Researcher: The target is a cystatin domain-containing protein from gars (Lepisosteidae): APEPISTSDPGARHAADFAMQVHNELSKNEYAFRIIRIESASFEMFPPSRVEYFLTAEVGRTVCRNEQGLNPSGCALQSGADAKTVVCRFVVLAVPNSSVPSHLLEDQCQ

The starting binder is a nanobody: QVQLQESGGGLVQPGGSLRLSCAASGTIPDIRSLGWYRQAPGKERELVASISRYGIIFYAESVEGRFTISRDNVKNTLYLQMNSLKPEDTAMYYCRDYTTGSWGQGTQVTVSS

Backbone model:
């Protein structure tokens, strides 16, 4: 079973950012979403080096249009009447501290 | 909670084919993200293939081009079509539900002449 890990863990944070980027690339949303906060994180090891991160994150619609290759972490959130936030669950396969590409295994948002 | 039951394993010659099934049941009605894993004797369990609720598919490099993952959302059943089987594909194959992290009990695939 996945074990809890700090939502501040660098690997969990990196996995969340990766998942958000892939989510935006695959979605048809007019504006890109970004991570507001990681609500919970857990992980499971698949030795010798693979990790599956299970993440729940609050994400918000930004002022940046959803264009291929955009990194949404620098984008301001839409506010006021235009504010939109949702909770997403992500599962990411990663090899921490490595250039091996990550993979998004689960992407479920409200 | 979700319950997962694998079937379709067996003994097959190299170059043969098998189709694995994983029936999902329980209290969760939504289309789910699911995956196939395998564990050979003396080795760690590894991801073979997965399919997300949006239909995003991943294959391990060792099976890409030979295995095909699919699902039937009406029957809540996950499939793995395994073609061109090799002795190194011999393993216990497990289904996993990513929402709960639950595993099935597994079905044995043995590729041997």
């Amino acid at each position: 079973a996945p074990e809890p890990i700090s939502t501040s863990d660098p690997g969990a944070r990196h996995a969340a950012d990766f998942a958000m980027q892939v989510h935006n690339e695959l979605s048809k949303n007019e504006y890109a979403f970004r991570i507001i906060r990681i609500e919970s994180a857990s992980f499971e090891m698949f030795p010798p080096s693979r990790v599956e991160y299970f993440l729940t994150a609050e994400v918000g619609r930004t002022v940046c249009r959803n264009e291929q290759g955009l990194n949404p972490s620098g984008c301001a959130l839409q506010s006021g009447a235009d504010a939109k936030t949702v909770v997403c669950r992500f599962v990411v396969l990663a090899v921490p501290n490595s250039s091996v590409p990550s993979h998004l295994l689960e992407d479920q948002c409200q | 909670q979700v319950q997962l039951q694998e079937s379709g394993g067996g003994l097959v010659q190299p170059g043969g084919s098998l189709r694995l099934s994983c029936a999902a049941s329980g209290t969760i009605p939504d289309i789910r993200s699911l995956g196939w894993y395998r564990q050979a004797p003396g080795k760690e369990r590894e991801l073979v293939a997965s399919i997300s609720r949006y239909g995003i598919i991943f294959y391990a490099e060792s099976v890409e081009g030979r295995f095909t993952i699919s699902r039937d959302n009406v029957k809540n059943t996950l499939y793995l079509q395994m073609n061109s089987l090799k002795p190194e594909d011999t393993a216990m194959y497990y289904c996993r539900d990513y929402t709960t992290g639950s595993w099935g009990q597994g079905t044995q695939v043995t590729v041997s002449s």

Where do they meet?

Modeller: Mostly along the target's strands, where hydrophobic F46, L93 and L105 lie among acidic E44, E52, E106 and D107, with L26 joining from a helix. Numbering runs sequentially along each chain, without an antibody scheme. All structures and effects on binding here are computed, not measured.

Researcher: Is there any binding benefit from S33Y with Y98F in the nanobody?

Modeller: None. The pair is a large predicted liability. Originally, S33 in CDR1 hydrogen-bonds to target E106, and Y98 in CDR3 rests against target L105. The mutant has no reliable placement, so contacts cannot apportion the blame.

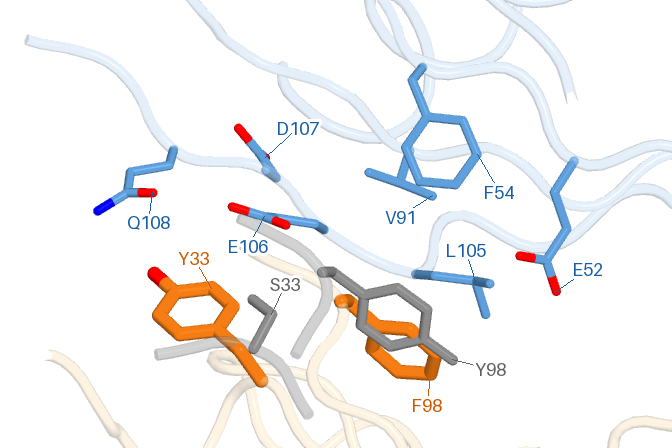
S33Y and Y98F, old side chains gray and new ones orange, with target residues including L105 and E106 in blue. Each close-up shows one of several predicted models, with close polar atoms joined by dashes; the description keeps to bonds found in a majority of the models.

Researcher: Does S33I with S50T raise, lower or preserve binding?

Modeller: It lowers predicted binding. I33 gives up the bond to target E106. In CDR2, T50 and S52 settle against target L105, while binder R32 gains a salt bridge to E106, but these gains apparently fall short.

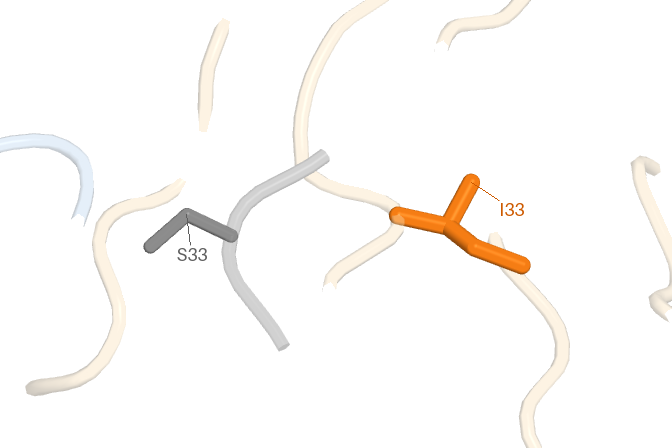
S33I, with the old binder laid onto the new pose and no target residue near enough to draw.

Researcher: In which direction does S33R with R96Y push binding?

Modeller: Sharply downward, in the prediction. The pair removes both the serine that bonds to target E106 and the CDR3 arginine that forms salt bridges with target E44 and E52. Either loss could matter, and no dependable complex emerges.

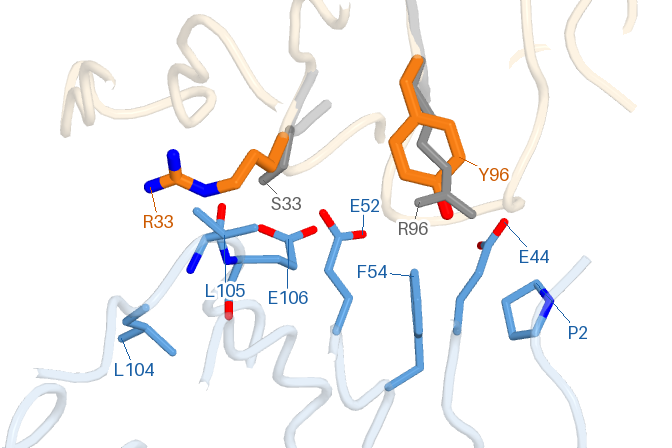
S33R and R96Y laid onto the earlier pose, near target E44, E52 and E106.

Researcher: Any benefit from Y54H with I56T?

Modeller: Yes, a predicted benefit, and this becomes the working design. In CDR2, H54 keeps the tyrosine's contact with target D107 and adds a hydrogen bond to its backbone. That may outweigh T56 only grazing target L26, where isoleucine sat snugly.

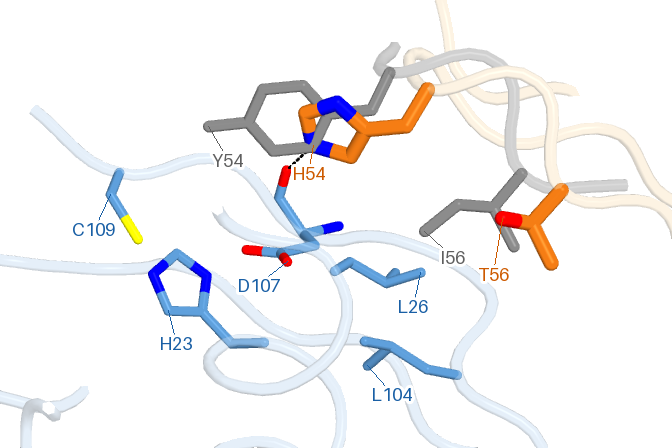
Y54H and I56T beside target L26, L104 and D107.

Researcher: Does reverting with T56I raise, lower or preserve binding?

Modeller: It raises modelled binding and is kept. Isoleucine restores the hydrophobic contact with target L26. The working design now differs from the start only by Y54H, which isolates the histidine as helpful.

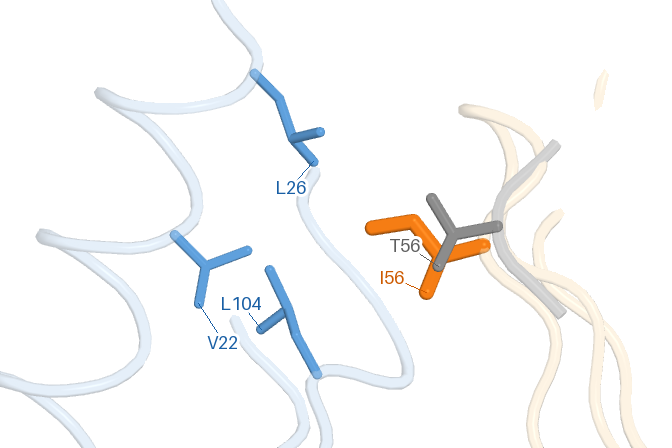
T56I beside target V22, L26 and L104.

Researcher: Which way does I56P with Y98L push binding?

Modeller: Downward, by prediction. P56 largely withdraws from target L26. In the working design, Y98 lies against target V91, L105 and E106, which L98 merely brushes. Looser packing at either position could be responsible.

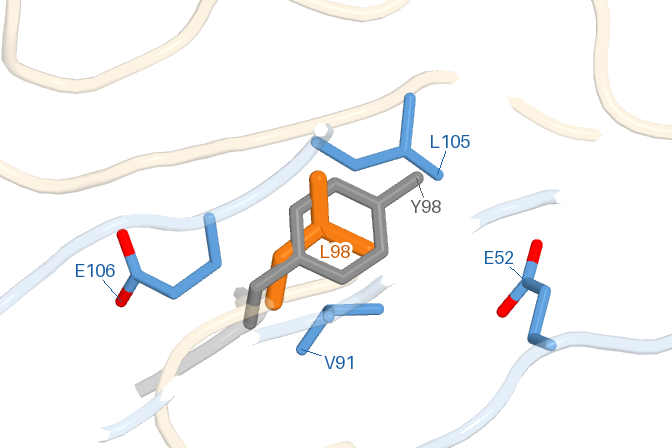
Y98L among target E52, V91, L105 and E106.

Researcher: Is anything gained from S33T with F58K?

Modeller: No, a large loss is predicted, with no trustworthy bound arrangement. F58 in CDR2 normally covers target L93 and H103, a job charged lysine may do poorly. Binder S33, partner to target E106, changes too, so the cause stays open.

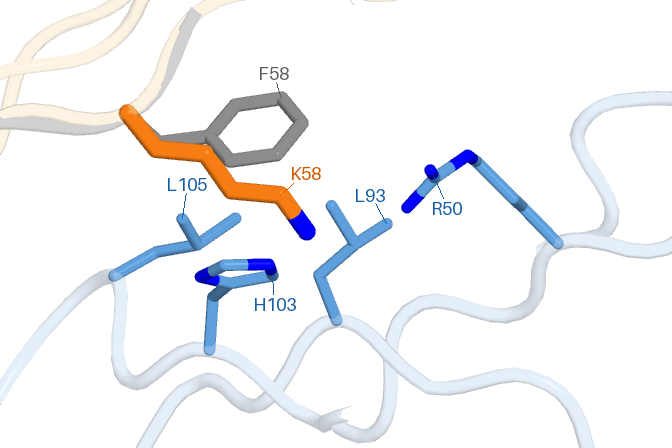
F58K laid onto the earlier pose, near target R50, L93, H103 and L105.

Researcher: Does R53K strengthen, weaken or preserve binding?

Modeller: It weakens predicted binding. R53 in CDR2 forms a salt bridge with target E106 and leans on Q108, whereas lysine bonds to the backbone of target D107. Neighbouring contacts rearrange too. Positive charge alone seems insufficient to hold the bridge.

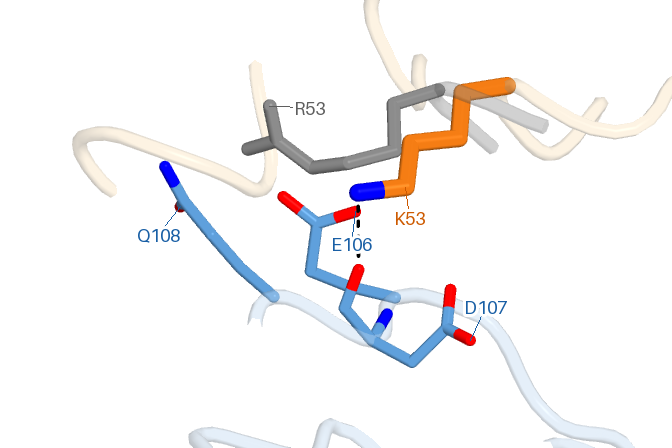
R53K beside target E106, D107 and Q108.

Researcher: Where does R53K push binding when combined with S33G?

Modeller: Nowhere; predicted binding stays about level, and the working design is unchanged. G33 and K53 both hydrogen-bond to target E106 through their backbones, replacing the serine's bond and the salt bridge. Since R53K alone does worse, glycine appears to compensate, perhaps by letting the backbone approach.

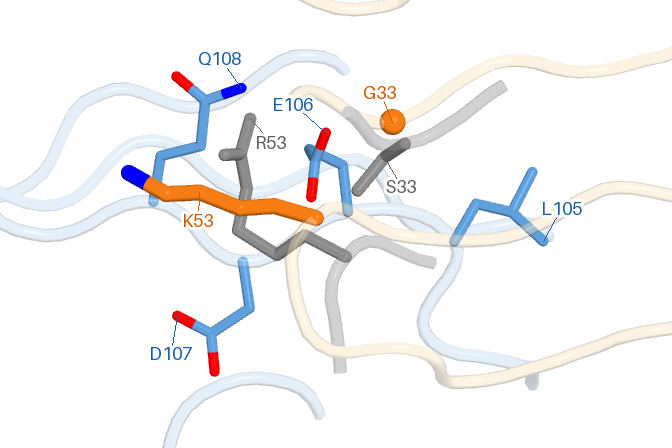
S33G and R53K along target L105 to Q108.

Researcher: Any binding benefit from P29S with I56L?

Modeller: Yes, a computed benefit, and both replacements join the working design. L56 retains target L26 and also reaches L104. Position 29 in CDR1 has no lasting target contact before or after, but neighbouring D30 gains a hydrogen bond to target Q108. Either replacement may contribute.

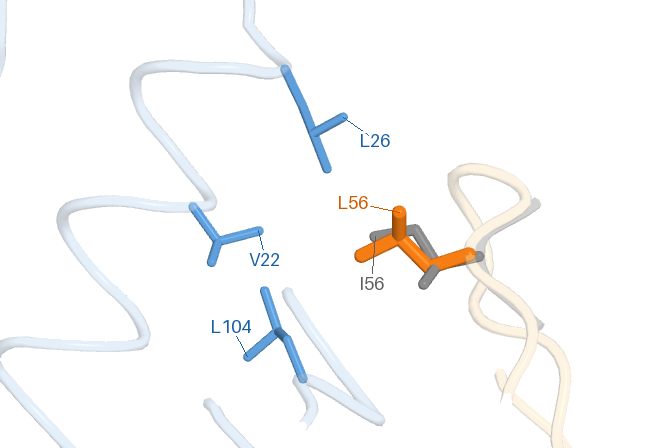
I56L beside target V22, L26 and L104.

Researcher: Does S33T with S52T raise, lower or preserve binding?

Modeller: It lowers predicted binding greatly. T33 still bonds to target E106, and T52 fits more closely against target L105. However, binder H54 and Y98 lose hydrogen bonds to target D107 and R89, and binder L56 loses target L104. The added methyl groups may nudge the loops out of position.

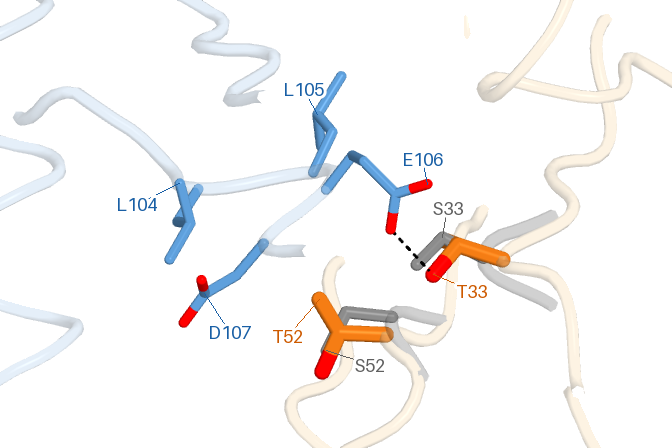
S33T and S52T along target L104 to D107.

Researcher: In which direction does R53Q move binding?

Modeller: Steeply downward, as modelled. Neutral glutamine touches target D107 and Q108 but cannot form the salt bridge to E106, and binder S33 loses its hydrogen bond to that glutamate too. This suggests the arginine helps organize the contacts around it.

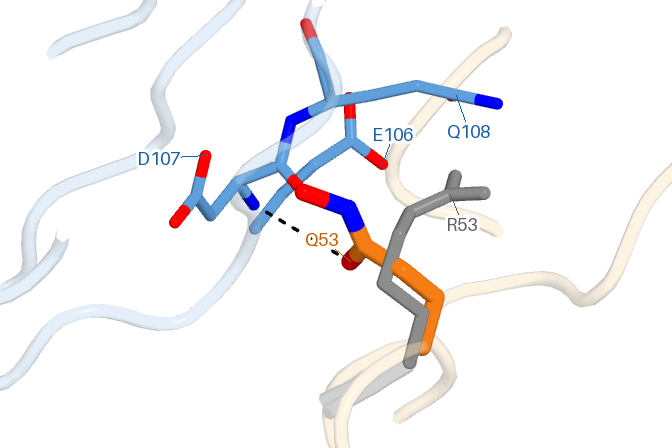
R53Q beside target E106, D107 and Q108.

Researcher: Does R96N bring any benefit?

Modeller: None. It is a major predicted liability, and the mutant cannot be placed with confidence. Short, neutral asparagine cannot reproduce the salt bridges to target E44 and E52, which probably anchor CDR3.

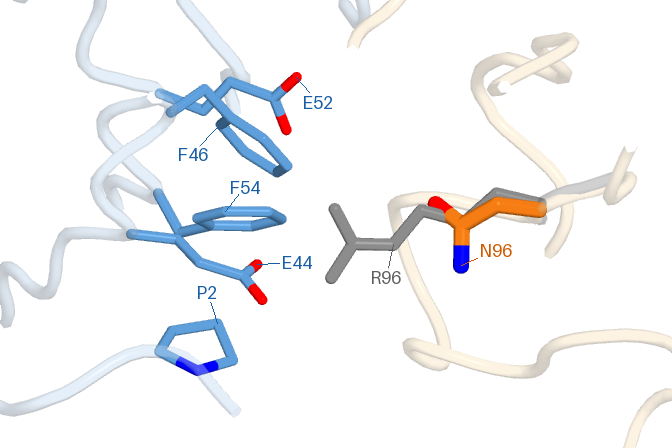
R96N laid onto the earlier pose, near target E44, F46 and E52.

Researcher: Is binding raised, lowered or preserved by S52D with Y98W?

Modeller: Lowered, by a wide computed margin. W98 keeps most of the tyrosine's contacts and adds target E52 and F54, though binder L56 loses target L104. D52, like the serine, only skims target L105. These contacts hardly explain such a drop; a new negative charge near target E106 and D107 may contribute.

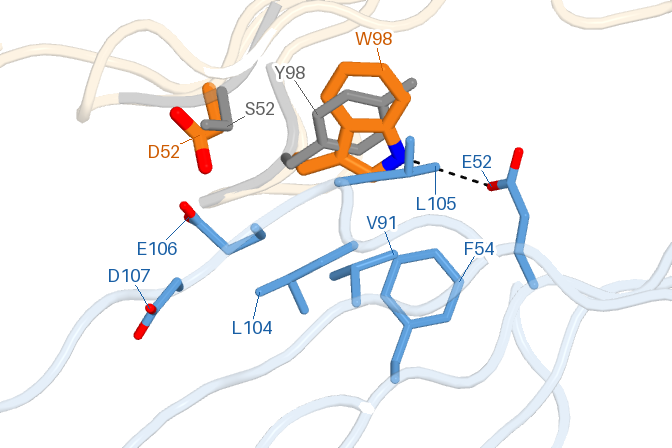
S52D and Y98W with target E52, F54, V91 and L104 to D107.

Researcher: Which way does Y98N send binding?

Modeller: Far downward, in the prediction. Asparagine makes only glancing contact with target E52, V91 and L105, and the backbone hydrogen bond to target R89 disappears. The tyrosine's broad ring probably covers a surface that a small polar side chain cannot.

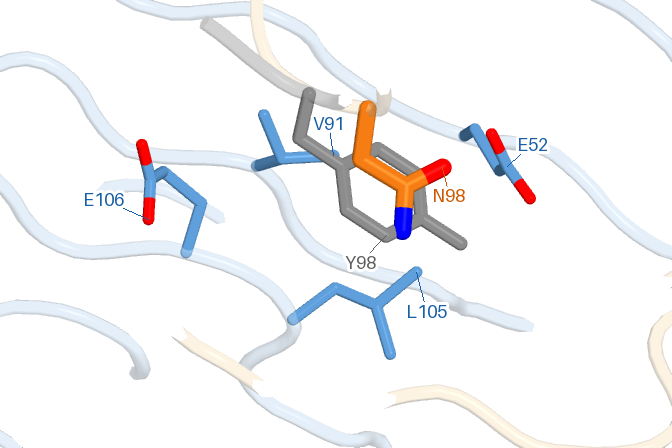
Y98N among target E52, V91, L105 and E106.

Researcher: Any benefit from L56R with F58L?

Modeller: None; predicted binding falls heavily. R56 loses target L104 and scarcely reaches L26, while L58 keeps target H103 but loses L93. The binder shifts, and its H54 leaves target D107. The original hydrophobic pair may hold CDR2 in place, though their separate roles are unresolved.

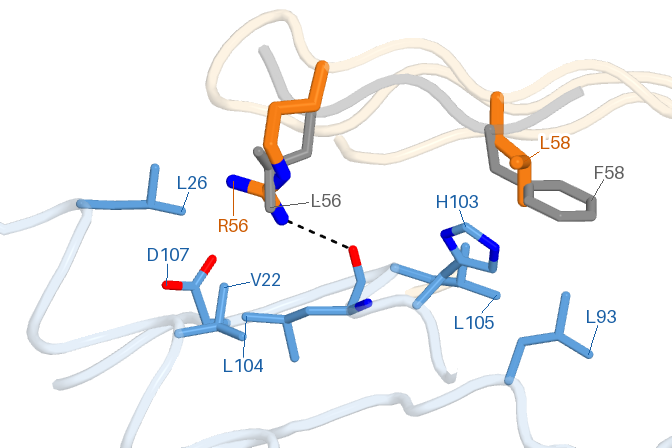
L56R and F58L with target L26, L93, H103 and L104.

Researcher: Which design comes out best overall?

Modeller: The one carrying P29S, Y54H and I56L, with a confidently modelled interface and far better predicted binding than the start: QVQLQESGGGLVQPGGSLRLSCAASGTISDIRSLGWYRQAPGKERELVASISRHGLIFYAESVEGRFTISRDNVKNTLYLQMNSLKPEDTAMYYCRDYTTGSWGQGTQVTVSS

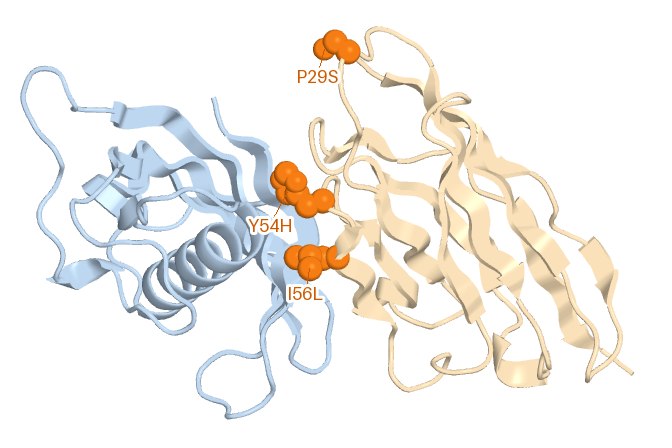
The final complex, target pale blue and binder pale orange, with side chains that differ from the start as orange spheres.

Researcher: What does this target want from a binder?

Modeller: The predictions favor arginines facing its acids: binder R96 against target E44 and E52, and binder R53 against target E106. They also favor a small residue at binder position 33, and histidine at 54 to bond with the backbone of target D107.

Around those polar contacts, they favor hydrophobic cover: binder L56 on target L26 and L104, binder F58 on target L93 and H103, and binder Y98 on target V91 and L105. The binder's framework residues Y37, E44 and L47 also make contact, but their preferences are untested.

The predictions argue against giving up either arginine for a neutral amide, or the ring at 98 for a small polar group. Extra bulk at 33 and charge at 52, 56 or 58 also look best avoided, though that evidence comes only from paired replacements.